# Side-chain swaps in a nanobody against a UspA domain

A tyrosine stands out from a helix of the target, a UspA domain-containing protein from Jeongeupia, in a site where hydrophobic and charged helical residues lie beside a strand with accessible backbone. All structures and outcomes here come from computation, not from experiment.

Target sequence: MTTILVPVDGSRQSMNAVEAALDFADYQPFDRLVLLNVQVPIVRGRSFMTDADVLAIYKAEADRAFEDACKTLEARGVRFEALAQPGPVAETIVRVAGEIGADHIYMGTRGYGAAISAMLGSVAGKVVGLSDLPVTLVN

Starting nanobody: QVQLQESGGGLVQAGGSLRLSCAASGNTFSSSFMGWYRQAPGKEREFVAAIFWDVLTAYADSVKGRFTISRDNAKNTVYLQMNSLKPEDTAVYYCASFNNRYWGQGTQVTVSS

Co-folded model of the target and the binder:
């Protein structure tokens, strides 16, 4: 059984990673695909929000982050699981990869807010440094 | 694939309590957003409660203070503790996961006056 983890944040690069995992499946088949969206905890303005307000924001942001990936996977008939978890982004990706027994991580080289001049976003760099798993970085 | 199975429904007198369970199977990983919905005969399915991981919960106004959602991530199980039940709470209760993409088969709760 081969499990792949594909972090998504709604960026084009994260969608490119989803597409790459699917295109590469002819050479590296997988049995289980898990999408992961990491939600950074809301701190600014939190004291003025109810728990229901915050949950609605996390759900809406996760829905947006998953939307294109879900459409693509459904259109191609690929079974998948999707997970949203709070926490620091790179550390959560590595922790979840371990918890689900992932064999490979496919992720974008950059996400939202990455400097244009950077070859590698801070999240991708941390994941490569922290992970014992193969990581495929996709532009 | 996530498969969800509800249990714990039944017949109870008004003012009584029930605890519903929703077990996820065929999945080695807990879903992040889990929720309970209900549908009374002839009505649309309505939101009851939701939990994000084990840190944040939300409730419909009609159940706030009477119902409590919780989860045990080690067991991949979500619970709905229903206290001070009213006849208006009579419905089929459904567990839902991941942006309402996965649903259980439902469990009947009947509250008699």

Numbering runs sequentially along each chain, without an antibody scheme. At the start, the binder's CDR2 lies against target Leu55 and Tyr58, CDR1 reaches the strand at Leu83 and Ala84, and CDR3 meets the helix from Asp63 to Glu74. Each trial is compared with the reference, the best design so far.

## Trial 1: Arg101→Asp

Arg101→Asp in CDR3 is predicted to impair binding. The arginine forms a salt bridge with target Glu74 and rests against Cys70, while the variant has no reliable pose. Aspartate probably replaces an attraction with repulsion between two acids.

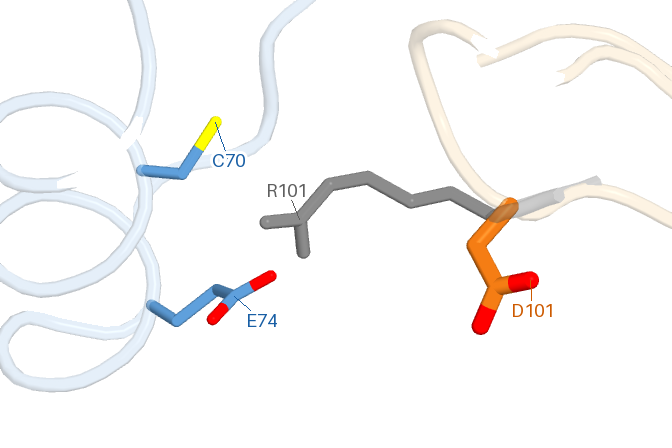
Arg101→Asp overlaid on the reference pose near target Cys70 and Glu74, with the old side chain gray, the new one orange and target residues blue. Here and below, any dashes link polar atoms that lie close in one sampled model; a bond that most other predictions lack is treated as absent in the text.

## Trial 2: Phe29→Ser

Phe29→Ser in CDR1 leaves predicted affinity about the same. Packing against target Leu83 gives way to a hydrogen bond with Glu81, and binder Arg101 loses touch with Cys70. The ring appears dispensable, but the reference stays.

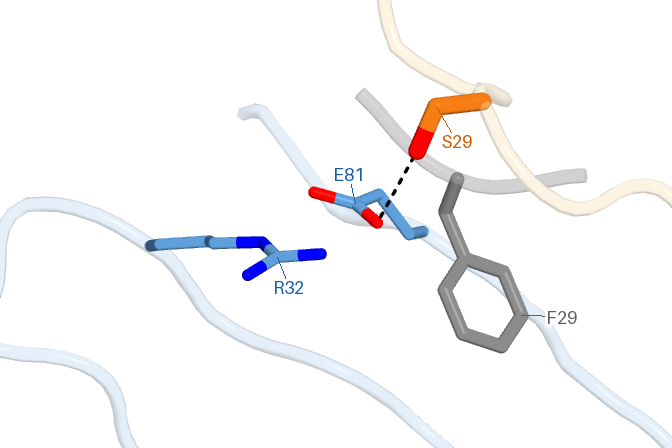
Phe29→Ser near target Arg32 and Glu81, with the old binder overlaid on the new pose.

## Trial 3: Phe33→Val

With Phe33→Val in CDR1, predicted affinity decreases. The ring lies against target Tyr58, Lys59 and Ala84, spanning helix and strand. The variant cannot be placed with confidence, and valine may be too short to fill that space.

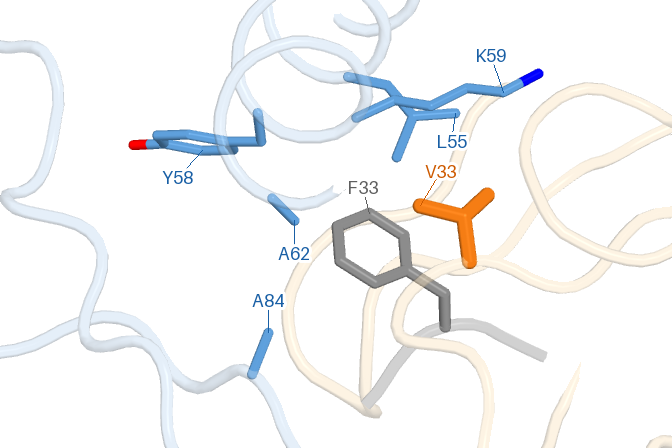
Phe33→Val with target Leu55, Tyr58, Lys59, Ala62 and Ala84.

## Trial 4: Phe33→Ile

The predicted effect of Phe33→Ile is negative, again without a dependable pose. An extra carbon over valine does not make up for the ring, suggesting that its reach or flat shape matters beyond hydrophobicity.

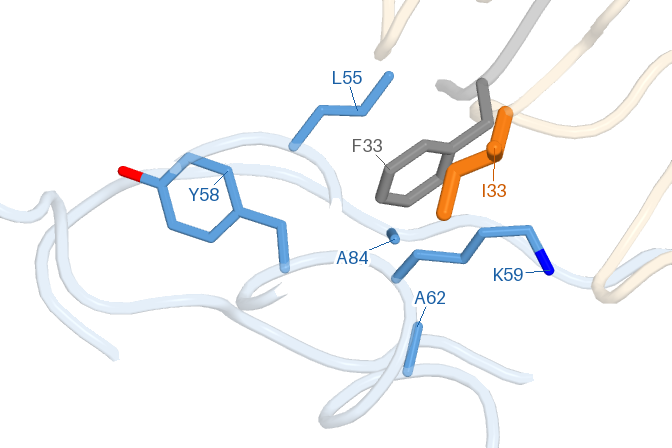
Phe33→Ile with target Leu55, Tyr58, Lys59, Ala62 and Ala84.

## Trial 5: Thr28→Ile/Phe29→Tyr

For Thr28→Ile/Phe29→Tyr in CDR1, the predicted effect is neutral. Tyrosine keeps the phenylalanine's contact with target Leu83, and position 28 goes from grazing Arg32 to grazing Glu81. Little changes at the interface, and the pair is not kept.

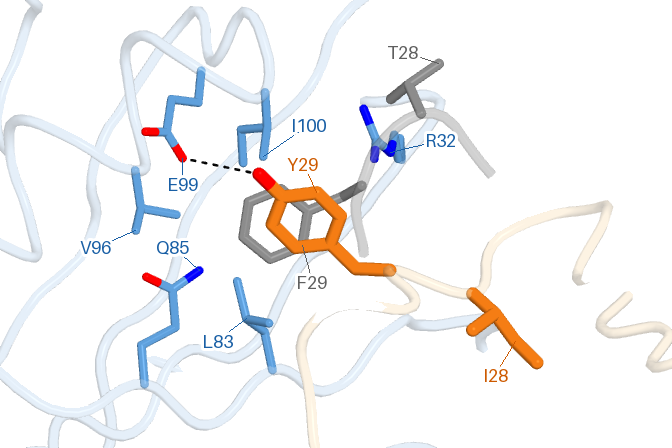
Thr28→Ile/Phe29→Tyr with target Arg32, Leu83, Gln85, Val96, Glu99 and Ile100.

## Trial 6: Ala58→Arg

Predicted affinity decreases with Ala58→Arg in CDR2. The binder's alanine sits against target Ala52, and the arginine variant has an uncertain pose. A long, charged side chain may not fit where two small residues meet.

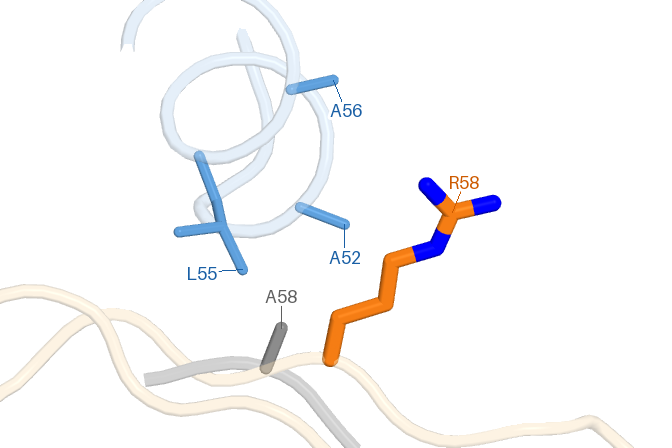
Ala58→Arg with target Ala52, Leu55 and Ala56.

## Trial 7: Phe98→Met

Phe98→Met in CDR3 makes little difference to predicted affinity. The ring touches target Phe66, Cys70 and Ala82, whereas methionine retains only Ala82. The contacts do not explain why this loss is tolerated. Phe98 stays.

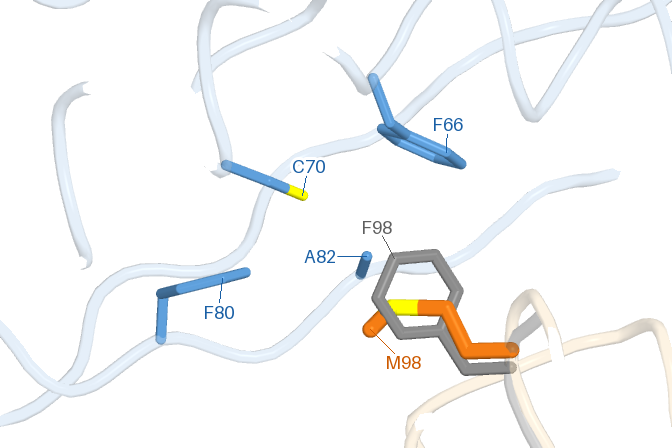
Phe98→Met with target Phe66, Cys70, Phe80 and Ala82.

## Trial 8: Thr57→Arg

Thr57→Arg in CDR2 is predicted to improve binding and joins the reference. Threonine brushes target Asp51, Ala52 and Leu55; arginine brushes only Asp51, and binder Arg101 loses its Cys70 contact. Attraction to the acidic Asp51 is plausible, but no salt bridge appears, so the contacts leave the gain unexplained.

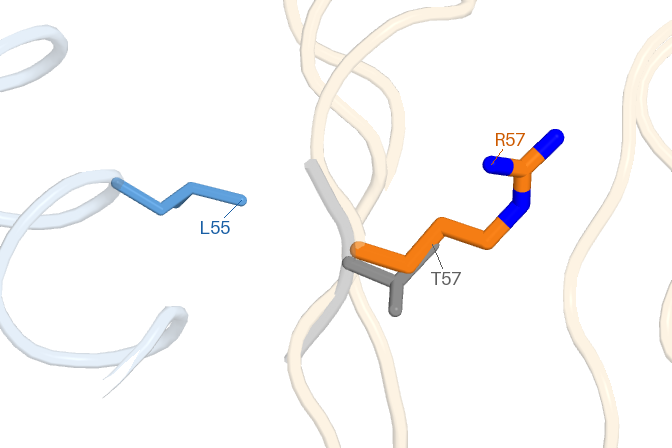
Thr57→Arg beside target Leu55.

## Trial 9: Arg101→His

The predicted effect of Arg101→His is negative. The reference has a salt bridge to target Glu74, and the variant yields no trustworthy pose. Histidine is shorter and mostly uncharged at neutral pH. Together with the aspartate result, this suggests a need for a long, positive side chain.

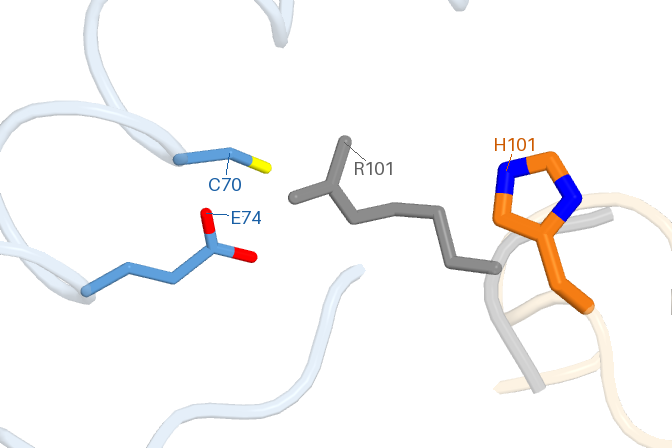
Arg101→His with target Cys70 and Glu74.

## Trial 10: Leu56→Asp

With Leu56→Asp in CDR2, predicted affinity decreases sharply. Leucine nestles among target Asp51, Val54, Leu55 and Tyr58, while the variant has no reliable placement. Aspartate would put a charge on a largely hydrophobic patch and beside another acid, both likely costs.

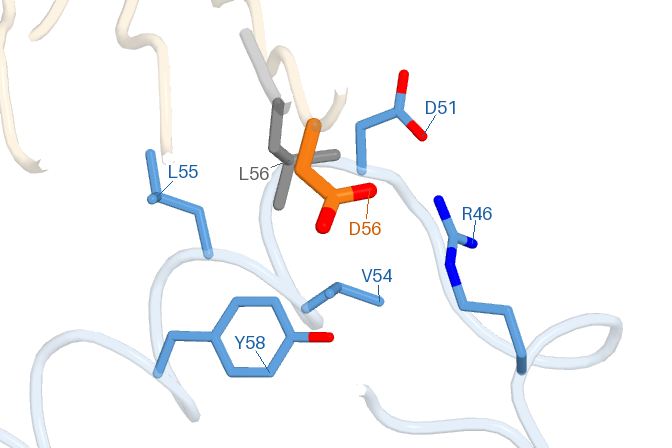
Leu56→Asp with target Arg46, Asp51, Val54, Leu55 and Tyr58.

## Trial 11: Ser32→His/Phe33→Trp

Ser32→His/Phe33→Trp in CDR1 is predicted to impair binding. In the reference, serine touches target Ala84 and hydrogen-bonds to its backbone, while phenylalanine contacts Tyr58, Lys59, Ala62 and Ala84. The variant's pose is uncertain. Enlarging both neighbors may crowd the interface, but neither swap can be blamed alone.

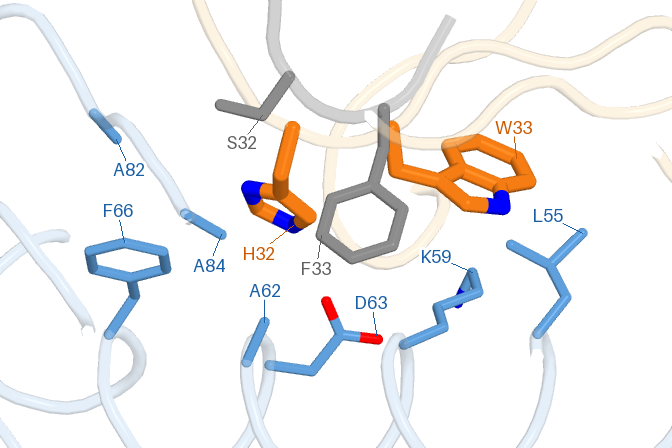
Ser32→His/Phe33→Trp with target Leu55, Lys59, Ala62, Asp63, Phe66, Ala82 and Ala84.

## Trial 12: Asn99→Met

Predicted affinity increases with Asn99→Met in CDR3, which is carried forward. Methionine gives up the asparagine's hydrogen bond to target Asp63 but still lies against that residue, and binder Phe98 gains contact with Phe80. Nonpolar packing may be worth more here than a hydrogen bond that competes with water.

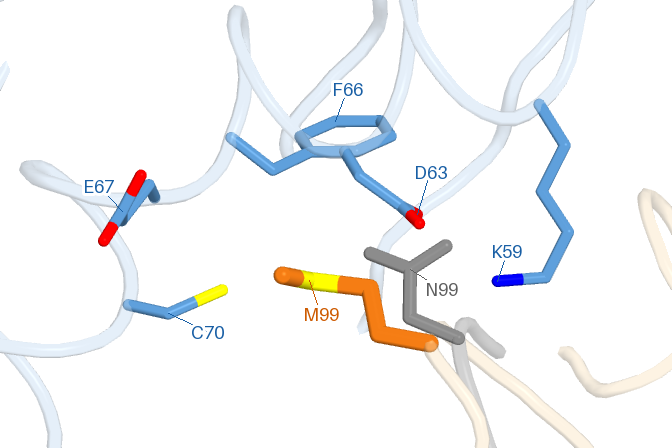
Asn99→Met with target Lys59, Asp63, Phe66, Glu67 and Cys70.

## Trial 13: Phe29→Ser/Phe52→Met

The predicted effect of Phe29→Ser/Phe52→Met is positive, and both enter the reference. Position 29 leaves target Leu83 and finds no stable partner. In CDR2, Phe52 contacts target Gln39, Leu55, Tyr58 and Ala84 through Pro86, whereas methionine keeps to the helix at Leu55, Tyr58 and Lys59.

Binder Trp53 picks up Gln39 and Tyr58, while binder Phe33 trades Tyr58, Ala62 and Ala84 for Leu55. Flexible methionine may let these rings settle differently. The serine swap was neutral earlier, which points toward methionine, but that swap is never tested alone.

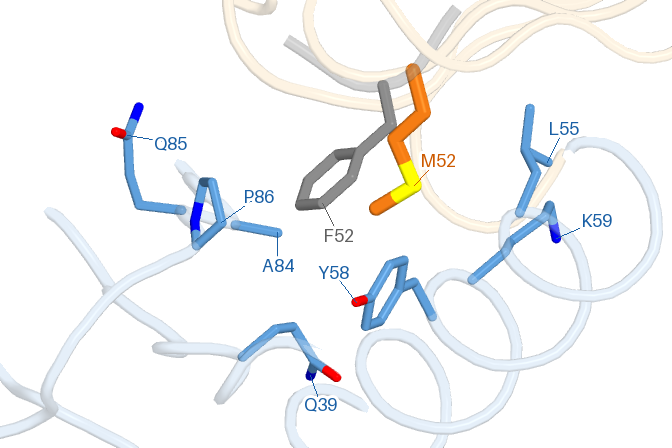
Phe52→Met with target Gln39, Leu55, Tyr58, Lys59, Ala84, Gln85 and Pro86.

## Trial 14: Ser32→Trp

With Ser32→Trp, predicted affinity increases, giving a new reference. Serine's hydrogen bond to the target Ala84 backbone is replaced by one to the Ala82 backbone, and the indole lies against Ala62, Phe66, Leu83 and Ala84. Binder Phe98 loses its Phe80 contact.

Tryptophan seems to fill the space between helix and strand while keeping a polar anchor. The histidine in trial 11 came with a second swap and different neighbors, so it did not rule out bulk here.

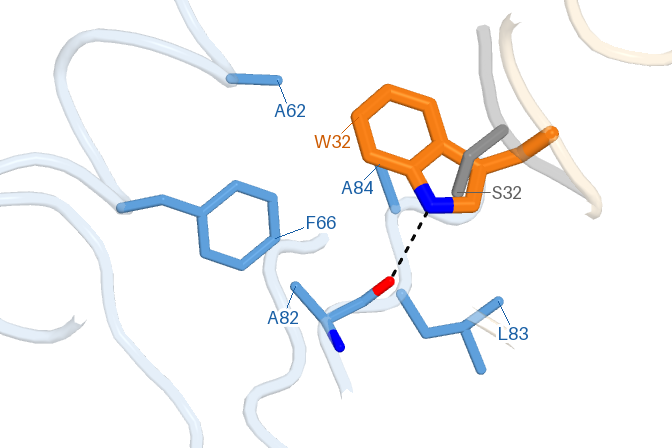
Ser32→Trp with target Ala62, Phe66, Ala82, Leu83 and Ala84.

## Trial 15: Leu56→Phe/Arg57→Phe

For Leu56→Phe/Arg57→Phe, the predicted effect is strongly negative. Phe56 keeps leucine's contacts with target Asp51, Leu55 and Tyr58 and adds Val54. Position 57 exchanges light contact with Asp51, Ala52 and Leu55 for a backbone-to-backbone hydrogen bond with Ala52. These contacts do not account for the drop. Lost positive charge or strain from two rings could contribute, but the swaps cannot be separated.

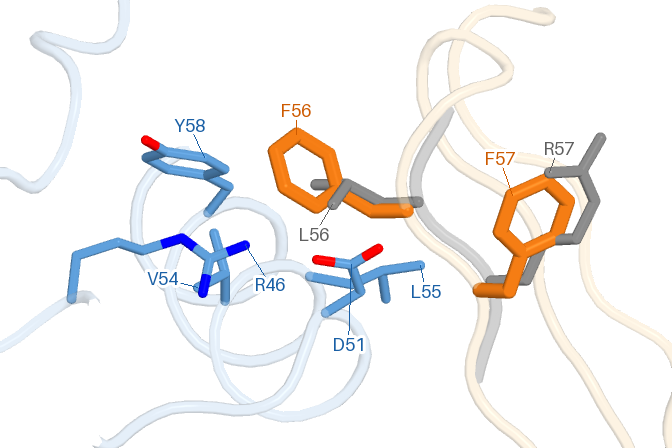
Leu56→Phe/Arg57→Phe with target Arg46, Asp51, Val54, Leu55 and Tyr58.

## Trial 16: Ala58→Val

Ala58→Val is predicted to impair binding. Valine touches target Asp51 and Leu55 as well as Ala52, but binder Ala50 loses its hold on Leu55. The branched side chain may prop the surfaces apart, so added contacts need not mean a better fit.

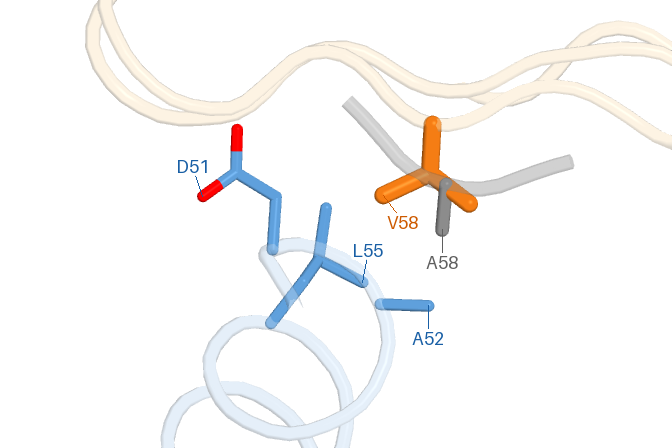
Ala58→Val with target Asp51, Ala52 and Leu55.

## Trial 17: Thr28→Lys/Met99→Lys

Predicted affinity decreases with Thr28→Lys/Met99→Lys. By now, Thr28 hydrogen-bonds to target Glu81 through backbone and side chain, while Met99 lies against Asp63, Phe66 and Glu67 with a backbone hydrogen bond to Asp63. Neither lysine holds a lasting contact, and binder Gln1 lets go of target Arg79 and Phe80. Nearby acids are apparently not enough to make lysine fit, though each swap's share is unknown.

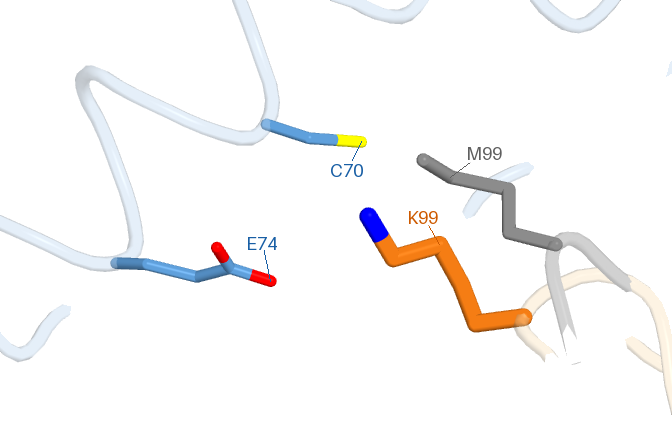
Met99→Lys near target Cys70 and Glu74, with the old binder overlaid on the new pose.

## Trial 18: Ala58→Tyr

The predicted effect of Ala58→Tyr is strongly negative. Alanine fits against target Ala52, whereas the tyrosine variant has no dependable pose. With arginine and valine also unfavorable, limited room is the simplest inference.

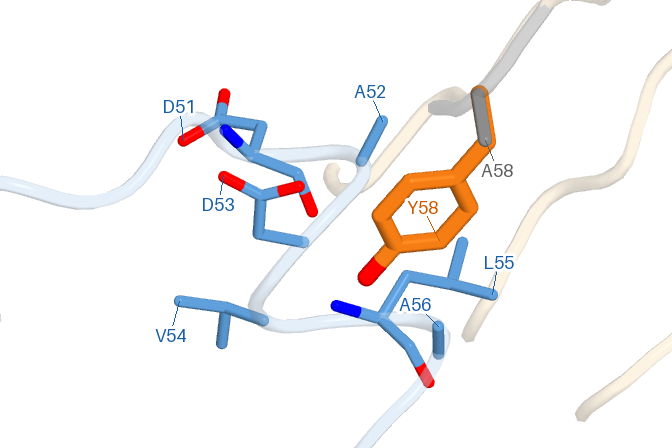
Ala58→Tyr overlaid on the reference pose beside target Asp51 through Ala56.

## The resulting design

The best design is the reference from trial 14, carrying Phe29→Ser/Ser32→Trp/Phe52→Met/Thr57→Arg/Asn99→Met. Its predicted binding is far better than the starting design's, and its interface is modelled with confidence.

Final nanobody: QVQLQESGGGLVQAGGSLRLSCAASGNTSSSWFMGWYRQAPGKEREFVAAIMWDVLRAYADSVKGRFTISRDNAKNTVYLQMNSLKPEDTAVYYCASFMNRYWGQGTQVTVSS

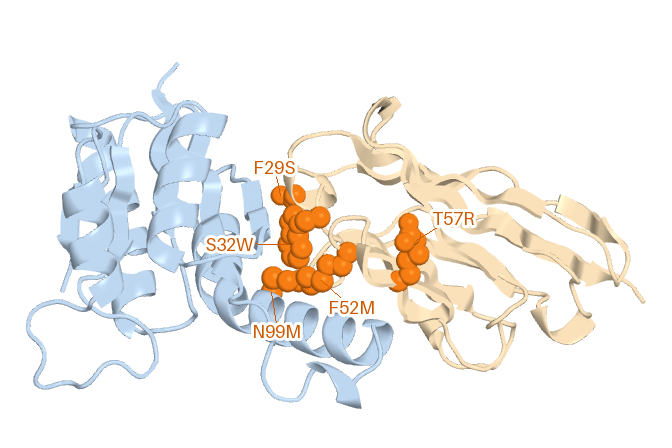
The whole final complex, with the target pale blue, the binder pale orange and side chains that differ from the start as orange spheres.

## What this target wants from a binder

The predictions favor hydrophobic coverage of the helix and neighboring strand. Binder Trp32 fills the space by target Ala62 and Phe66 and donates a hydrogen bond to the strand. Binder Met52, Trp53 and Leu56 gather around target Tyr58, and position 33 does best as phenylalanine among the residues tried. In CDR3, methionine at 99 is preferred to asparagine, while 98 accepts phenylalanine or methionine.

Polar contacts complete the modelled interface. Binder Gln1, Asn27, Thr28 and Ser29 hydrogen-bond along target Phe80 to Ala82, although position 29 tolerated several side chains. Arginine is favored at 101, where it pairs with target Glu74, and at 57, where its role is less clear.

The predictions argue against anything larger than alanine at binder position 58, aspartate at 56, aspartate or histidine at 101, and valine or isoleucine at 33. They also disfavor three pairs: histidine and tryptophan at 32 and 33, phenylalanines at 56 and 57, and lysines at 28 and 99.